# Working through a minibinder's interface with VirK

A tyrosine on a strand of the Legionella protein VirK offers a binder both an aromatic ring to lie against and a hydroxyl for hydrogen bonding. It belongs to the site approached here by an 88-residue minibinder. All structures and effects on binding below are computed, not measured.

Target sequence: MKKMFLAVFTLCSFTAQAAVELNTFQNIVDAIAEGKRITFVINLKKCTSEMPLNSAIVSVTPNAVMVIGDSRVTASDRHFTLDDPLARGTPMFDYSKFNLDSEGDASIKTTVLNASSYERLGSYQMNCKLGDGFKVFG

Starting binder: MITADELEELEDEIIIQNFAEEGDRLFALLLLDTEDPGSPARFAFVEVEDPEGVSPSSRQPLADVDLDELRRRMADSDDVSLEEFLAS

Here is the predicted structure of the unmutated complex.
């Protein structure tokens, strides 16, 4: 008997599972509860801020993710950068706090620190909509 | 100790940098606001009570946290508990 069934199972075993867009607050909550890593894809042109925004698309897979009651998803991320406009060319940590409510309103508050001294250099906030400027994949 | 819900009620005053776990215990490293702009940020390391809201994927092993770096950050600031920070 030929081993054709074994070859089929082997090919299926090497297929990677692709992340899917999570279009609703409840889908995001369910993915978090299942232990899935979630990634935010933020189109800055589709967000609002009192500060001028760059024309960029940013991808973040945050370190600290929580579901608060049935009404909010929160997340935090720290990343190193030289390019934050608050002190371009200086090594900085950007600490970003993400908040998504059950109505699909997203906010990103970023606090910028000097990477060596941890001196606070400034902060700014952006506001976006789930499924528009703020997309979630898991 | 603090609950995950209490941490998020403080959202304008703190930023959660990391969660770390050991056994059934969960810990958070917090970035605390400073008293003055231009001052070094402060840090607290606190145990999280009732961590049901914390994503399973956010729970890295405590053994993987660089505790010596964490202690150096806190030693460059006054030792501040979360409770002391909130009272200031």
């Amino acid at each position: 008997m030929k081993k054709m069934f074994l070859a089929v199972f082997t090919l299926c075993s090497f297929t990677a599972q692709a992340a899917v867009e999570l279009n609703t607050f409840q889908n995001i909550v369910d993915a978090i509860a299942e232990g899935k890593r979630i990634t935010f894809v933020i189109n800055l042109k589709k967000c609002t801020s009192e500060m001028p925004l760059n024309s960029a698309i940013v991808s973040v897979t945050p370190n600290a993710v929580m579901v608060i009651g049935d009404s909010r998803v929160t997340a935090s991320d720290r990343h190193f950068t030289l390019d934050d406009p608050l002190a371009r060319g200086t090594p900085m940590f950007d600490y970003s706090k993400f908040n998504l409510d059950s109505e699909g309103d997203a906010s990103i508050k970023t606090t910028v620190l000097n990477a060596s001294s941890y001196e606070r250099l400034g902060s700014y906030q952006m506001n976006c909509k789930l499924g528009d400027g703020f997309k979630v994949f898991g | 100790m603090i609950t995950a819900d209490e941490l998020e009620e403080l959202e304008d005053e703190i930023i959660i940098q990391n969660f770390a776990e050991e056994g059934d215990r969960l810990f958070a490293l917090l970035l605390l606001d400073t008293e003055d702009p231009g001052s070094p940020a402060r840090f607290a390391f606190v145990e999280v009570e009732d961590p049901e809201g914390v994503s399973p994927s956010s729970r890295q092993p405590l053994a993987d946290v660089d505790l010596d770096e964490l202690r150096r950050r806190m030693a460059d600031s006054d030792d501040v508990s979360l409770e002391e920070f909130l009272a200031s």

That tyrosine is VirK's Tyr95. Every substitution is made in the binder, and each variant is built on and compared with the working design, the best so far.

## The long loop and its neighbours

Problem: What does changing serine 57 to alanine, in a loop, do?

Solution: The variant is predicted to bind better and becomes the working design. Ser57 rested on VirK's Gly35, whereas alanine lies against the target's Arg37 and makes a backbone hydrogen bond to it. Binder Phe43 also gains contact with VirK's Tyr95. The small methyl group may let the loop settle more closely.

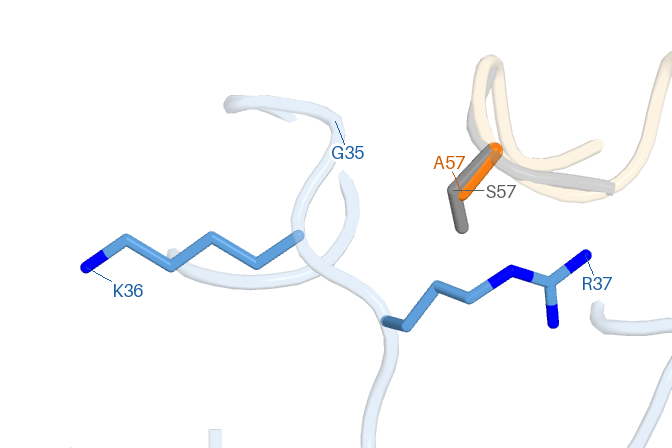
Serine 57 to alanine near VirK's Gly35, Lys36 and Arg37, with the old side chain gray, the new one orange and target residues blue. Here and below, any dashes link polar atoms that lie close in one sampled model; a bond that most other predictions lack is treated as absent in the text.

Problem: What follows from alanine 57 to isoleucine together with arginine 73 to proline, in the second helix?

Solution: The pair ranks far worse, with no reliable bound arrangement. Ala57 had touched VirK's Arg37, and Arg73 had packed against and hydrogen-bonded to VirK's Tyr118. Isoleucine could crowd the loop and proline could break the helix, but their effects cannot be separated.

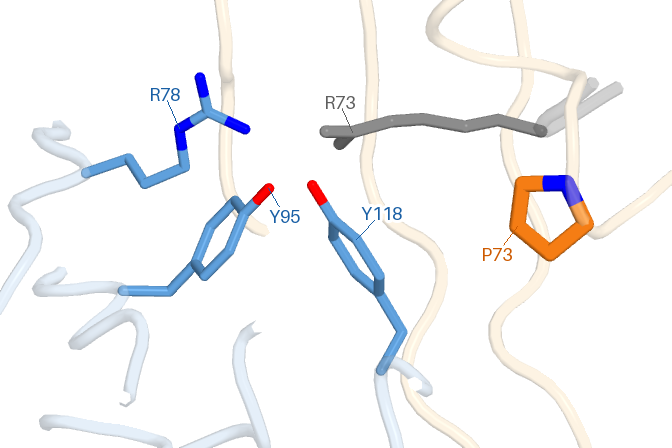
Arginine 73 to proline, laid onto the earlier pose, with VirK's Arg78, Tyr95 and Tyr118.

Problem: How does glutamine 17 to aspartate, in the first strand, fare?

Solution: Predicted affinity is much lower, and the binder's placement becomes uncertain. Gln17 lay against the target's Arg78 and Tyr95, hydrogen-bonding to the tyrosine. Despite the nearby positive charge, aspartate is probably too short and too costly to bury against the ring.

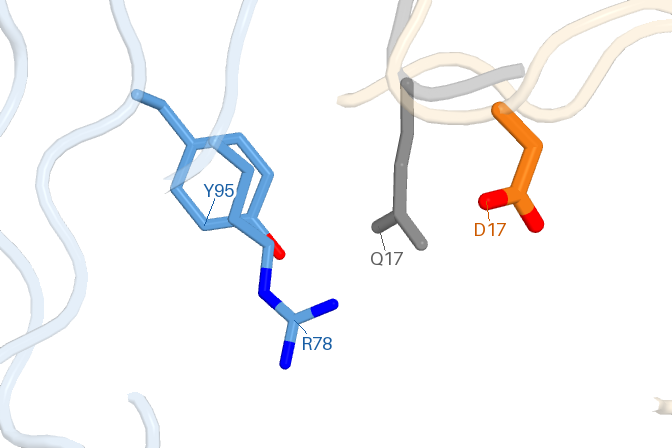
Glutamine 17 to aspartate beside VirK's Arg78 and Tyr95.

Problem: Back in the loop, what comes of glycine 53 to methionine plus valine 54 to methionine?

Solution: The modelled interaction gets weaker. Position 53 keeps its backbone bond to VirK's Val67 and now touches Ile68, while position 54 stays on the target's Met66. Binder Glu8, however, loses its salt bridge to VirK's Arg72, suggesting that the added bulk disturbs the neighbouring helix.

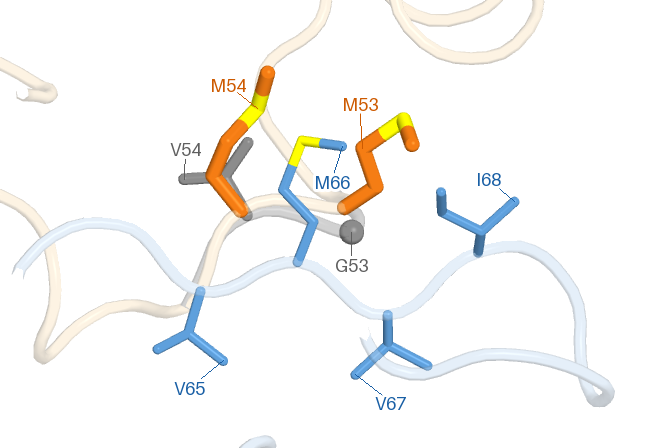
Glycine 53 to methionine and valine 54 to methionine along VirK's Val65, Met66, Val67 and Ile68.

## The binder's sheet

Problem: What is the effect of isoleucine 15 to phenylalanine, in the first strand?

Solution: This variant is predicted to bind far worse and cannot be placed with confidence. Ile15 sat against VirK's Tyr95. Both side chains are hydrophobic, so shape is the likely issue: a rigid ring may not fit where a compact, branched group does.

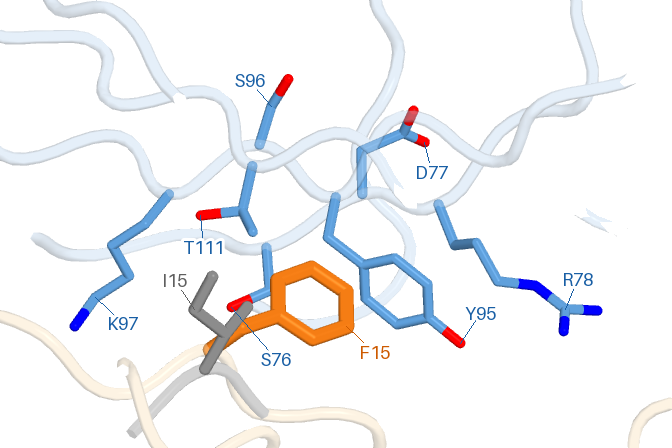
Isoleucine 15 to phenylalanine among VirK residues including Ser76, Tyr95, Lys97 and Thr111.

Problem: What about glutamate 35 to lysine, in a loop, with phenylalanine 43 to lysine, in the third strand?

Solution: The variant ranks worse. Glu35 only grazed VirK's Arg120, and its replacement brings positive charge near VirK's Lys109. Lys43 makes no lasting contact where phenylalanine lay on the target's Tyr95 and Tyr118. Repulsion, lost aromatic packing or both could be responsible.

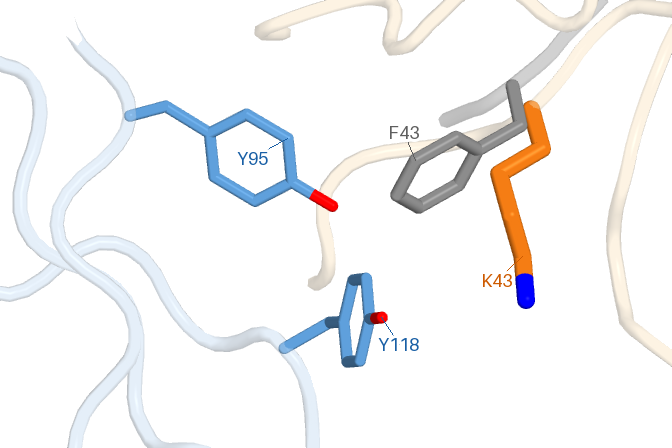
Phenylalanine 43 to lysine with VirK's Tyr95 and Tyr118.

Problem: How does phenylalanine 19 to leucine, in the first strand, compare?

Solution: Predicted affinity falls sharply, and no dependable complex emerges. Phe19 covered VirK's Ala64 and Met66. Leucine remains nonpolar but presumably lacks the reach and flat face needed to cover that patch.

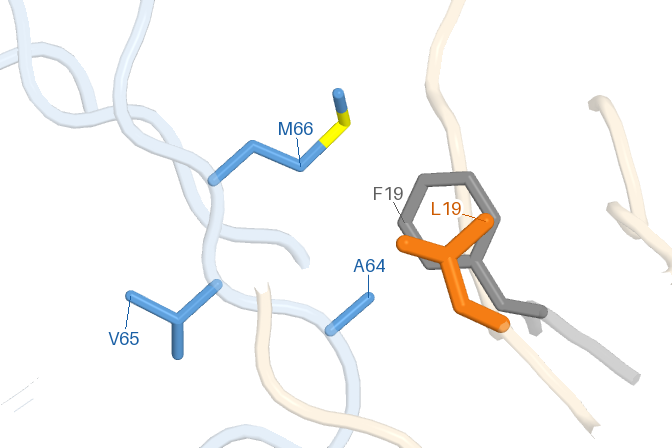
Phenylalanine 19 to leucine beside VirK's Ala64, Val65 and Met66.

## The helices

Problem: What happens with glutamate 8 to threonine, in the first helix?

Solution: The modelled interaction gets much weaker, leaving the binding position unresolved. Glu8 lay along VirK's Ile68 and Arg72 and formed a salt bridge with the arginine. Threonine is shorter, uncharged and less suited to helices, and any of these could matter.

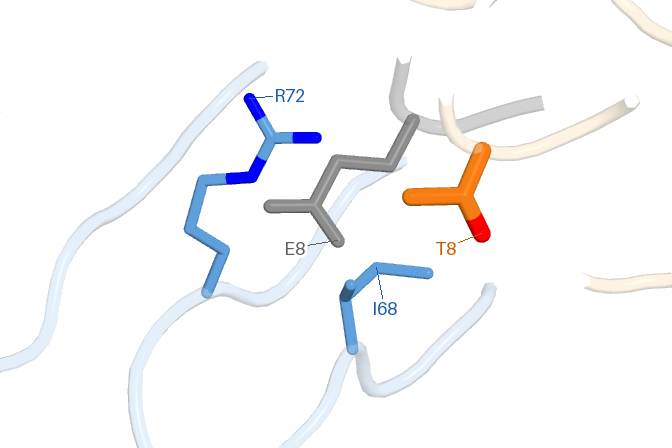
Glutamate 8 to threonine near VirK's Ile68 and Arg72.

Problem: How do glutamate 11 to histidine and arginine 73 to methionine, in the first and second helices, fare together?

Solution: They rank better, and both enter the working design. His11 trades a salt bridge with VirK's Arg72 for packing and a hydrogen bond, keeping the backbone bond to VirK's Lys97 but losing the bond to Asn99. Met73 stays on the target's Tyr118 without arginine's hydrogen bond.

Elsewhere, binder Ile16 leaves VirK's Met66, and binder Glu69 gains a salt bridge to VirK's Arg78. Removing a nearby positive charge may encourage that bridge, though neither substitution can be credited alone.

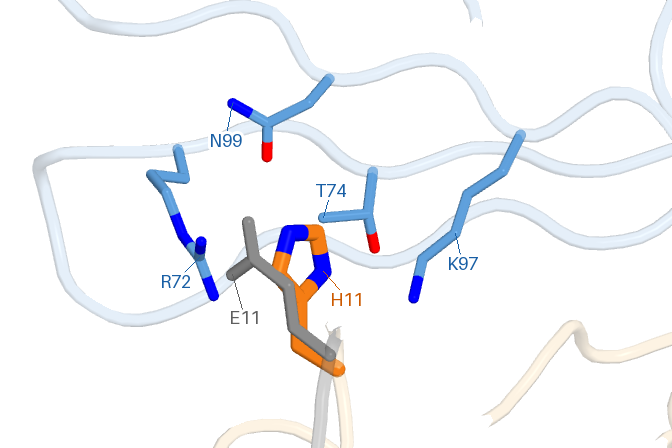
Glutamate 11 to histidine with VirK's Arg72, Thr74, Lys97 and Asn99.

Problem: What does glutamate 84 to alanine, in the third helix, do?

Solution: Predicted affinity is essentially unchanged, and the substitution is not kept. Neither side chain makes a lasting contact with VirK, which probably explains the indifference.

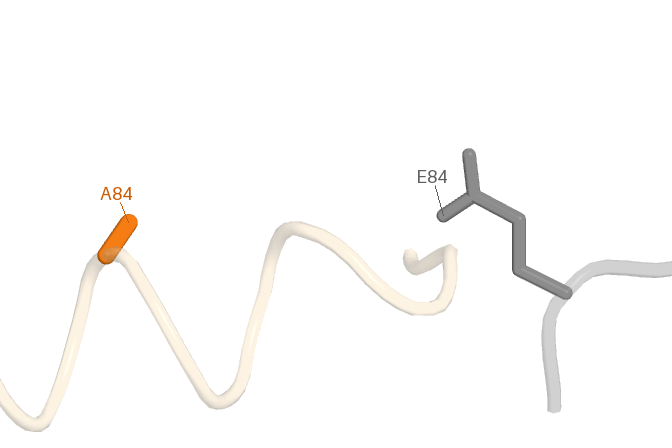
Glutamate 84 to alanine, with the old binder laid onto the new pose and no target residue close enough to draw.

## The centre and rim of the site

Problem: In the first strand, what results from isoleucine 16 to alanine with glutamine 17 to isoleucine?

Solution: The variant is predicted to bind much worse. Ile16 touched VirK's Ala64 and made a backbone bond to Ser76. That bond passes to Ile17, which lacks glutamine's contacts with the target's Arg78 and Tyr95, while Ala16 now meets Tyr95. The strand appears to have slipped.

Other contacts shift too: binder Leu31 moves from VirK's Leu113 to Tyr118, and binder Ala57 stops packing on VirK's Arg37. This pair alone cannot show which substitution is responsible.

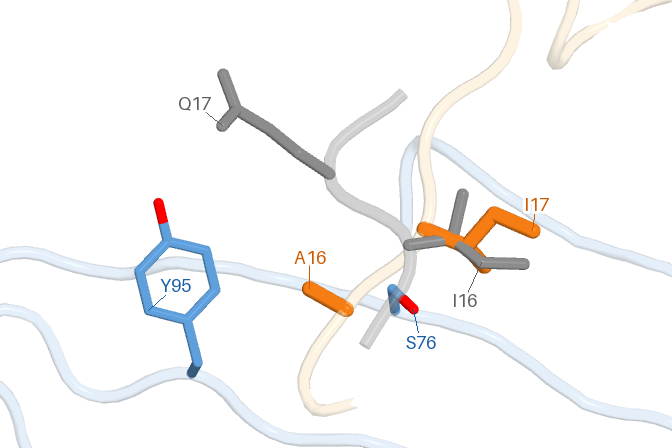
Glutamine 17 to isoleucine and isoleucine 16 to alanine near VirK's Ser76 and Tyr95, with the old binder laid onto the new pose.

Problem: What is the outcome of glutamate 69 to valine, in the second helix?

Solution: It ranks far worse. The salt bridge to VirK's Arg78 disappears, and valine finds no steady partner. A short nonpolar group seems a poor match for this arginine.

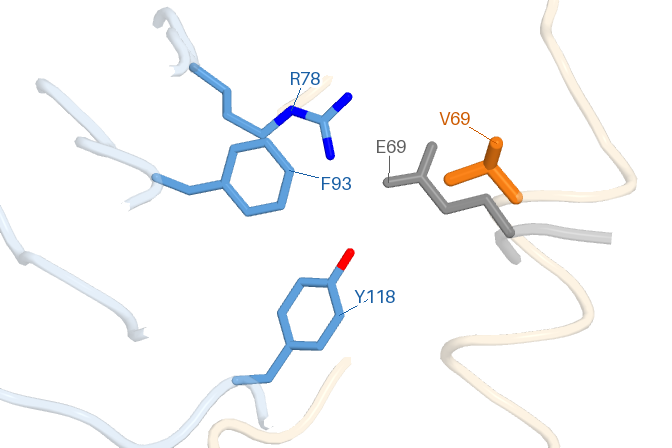
Glutamate 69 to valine with VirK's Arg78, Phe93 and Tyr118.

Problem: What follows from proline 37 to glutamate, in a loop?

Solution: The modelled interaction stays about as strong, so the working design stands. Proline only brushed VirK's Arg120 and Leu121, while glutamate rests on Leu121 and Gly122. The closer contact brings no evident benefit by itself.

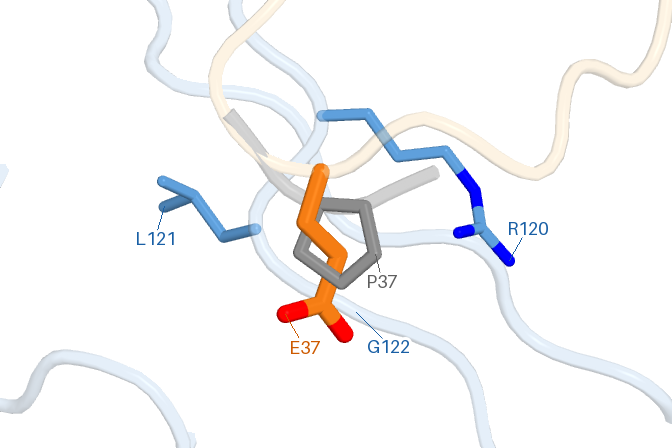
Proline 37 to glutamate beside VirK's Arg120, Leu121 and Gly122.

Problem: How does aspartate 12 to leucine, in the first helix, fare?

Solution: Predicted affinity is lower. Aspartate skimmed VirK's Lys97, and leucine skims both Lys97 and Arg72. Binder His11 even gains contact with VirK's Met66, and binder Asp33 a salt bridge to VirK's Arg120. The contacts do not explain the loss, though negative charge may suit this basic neighbourhood.

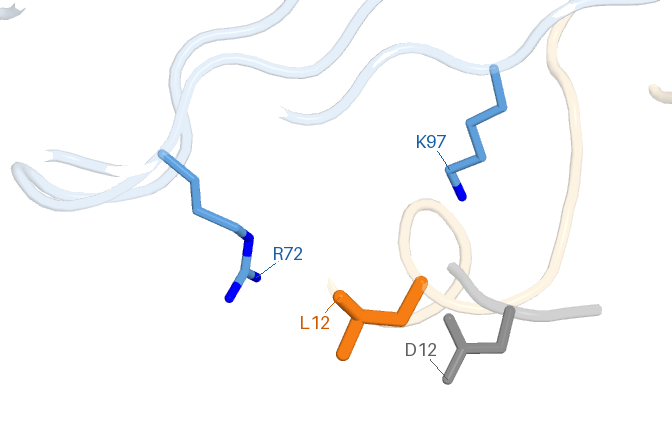
Aspartate 12 to leucine near VirK's Arg72 and Lys97.

Problem: What comes of glutamate 69 to tyrosine?

Solution: The variant is predicted to bind worse. A hydrogen bond replaces the salt bridge to VirK's Arg78, and binder Asp33 again pairs with VirK's Arg120. The drop is smaller than with valine, suggesting that a polar group reaching Arg78 recovers part of what the charge provides.

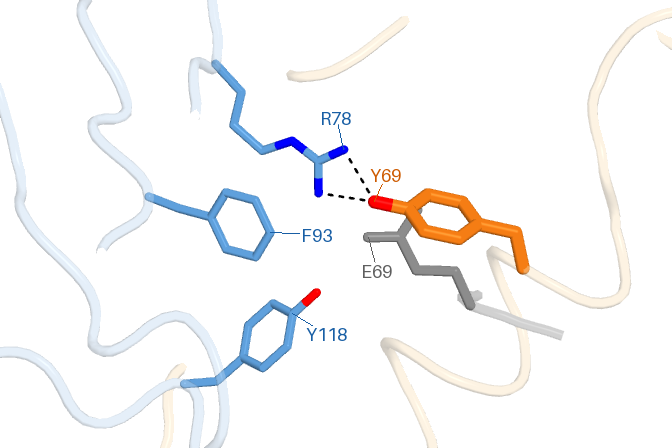
Glutamate 69 to tyrosine with VirK's Arg78, Phe93 and Tyr118.

Problem: What about phenylalanine 43 to histidine with serine 58 to threonine, in the long loop?

Solution: The modelled interaction gets weaker, although the bridge from binder Asp33 to VirK's Arg120 reappears. His43 stays on the target's Tyr118 but is more polar than phenylalanine. Ser58 hydrogen-bonded to the backbone of VirK's Asn63 and Val65; threonine packs along that stretch but keeps only the Val65 bond. Either change could account for the loss.

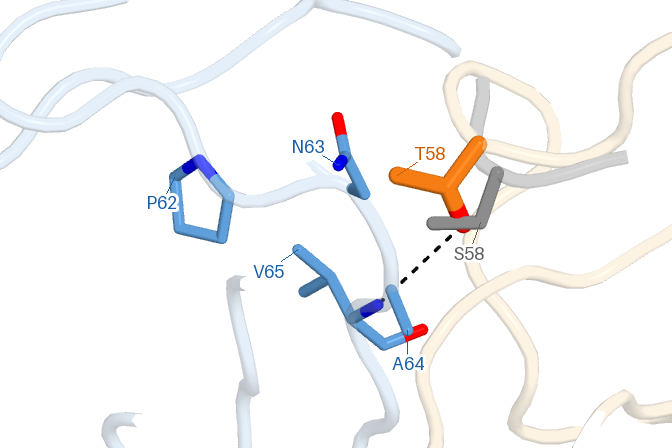
Serine 58 to threonine along VirK's Pro62, Asn63, Ala64 and Val65.

Problem: What happens when glutamine 17 to isoleucine is combined with proline 37 to glutamate?

Solution: Predicted affinity is higher, and both substitutions are kept. Ile17 gives up glutamine's contact with VirK's Arg78 and its hydrogen bond to Tyr95, but still packs on that ring and adds a backbone bond to Ser76. Glu37 rests on VirK's Gly122, where proline had only brushed the preceding residues.

Binder Asp33 and Pro40 gain backbone bonds to VirK's Arg120, and binder Thr34 to VirK's Thr111. Binder Leu31 loses the target's Leu113, and binder Ser58 its bond to VirK's Asn63. Since Glu37 alone changed little, the gain probably involves Ile17, perhaps in cooperation with it. The earlier pairing of Ile17 with Ala16 may therefore have suffered from losing Ile16.

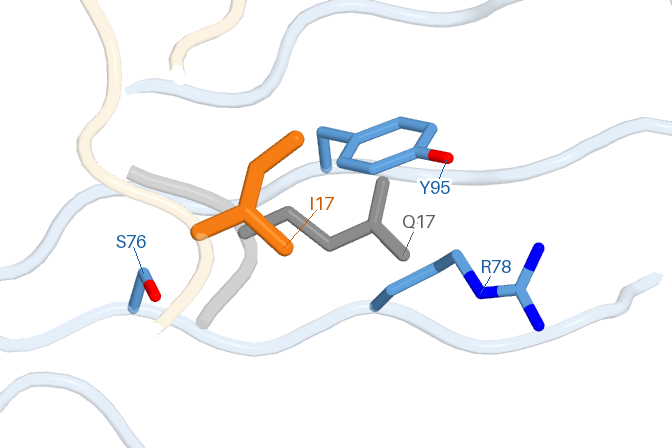
Glutamine 17 to isoleucine with VirK's Ser76, Arg78 and Tyr95.

## The whole interface

That variant is the best overall. It carries His11, Ile17, Glu37, Ala57 and Met73, ranks far better than the starting binder, and has a confidently predicted interface.

Final binder: MITADELEELHDEIIIINFAEEGDRLFALLLLDTEDEGSPARFAFVEVEDPEGVSPASRQPLADVDLDELRRMMADSDDVSLEEFLAS

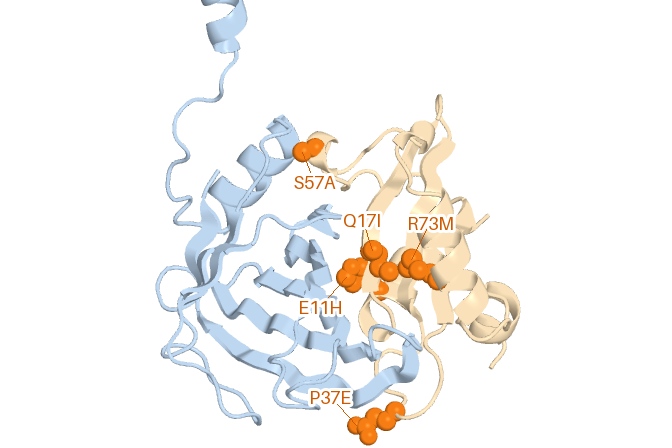
The final complex, with VirK pale blue, the binder pale orange and side chains that differ from the start as orange spheres.

The predictions favor a closely fitted nonpolar centre. VirK's Tyr95 takes binder Ile15, Ile17 and Phe43, and its Tyr118 takes Phe43 and Met73. The target's Ala64 and Met66 suit the aromatic ring of binder Phe19, with Ile16 alongside.

Around this centre, they favor acidic binder residues facing basic target ones: Glu69 at Arg78, and Asp12, which finally pairs with Arg72. Binder Glu8 and His11 lie on VirK's Ile68. Small residues at binder positions 53, 54, 57 and 58 suit the loop that runs along the target's Val65 to Val67 and Arg37, while the backbone around binder position 37 holds VirK's Arg120.

The predictions argue against a ring at binder position 15, aspartate at 17, leucine at 19, threonine at 8, and removing the charge at 12 or 69. Less certainly, since these came in pairs, they disfavor alanine at 16, lysine at 35, polar residues at 43, proline at 73 and extra bulk in the long loop.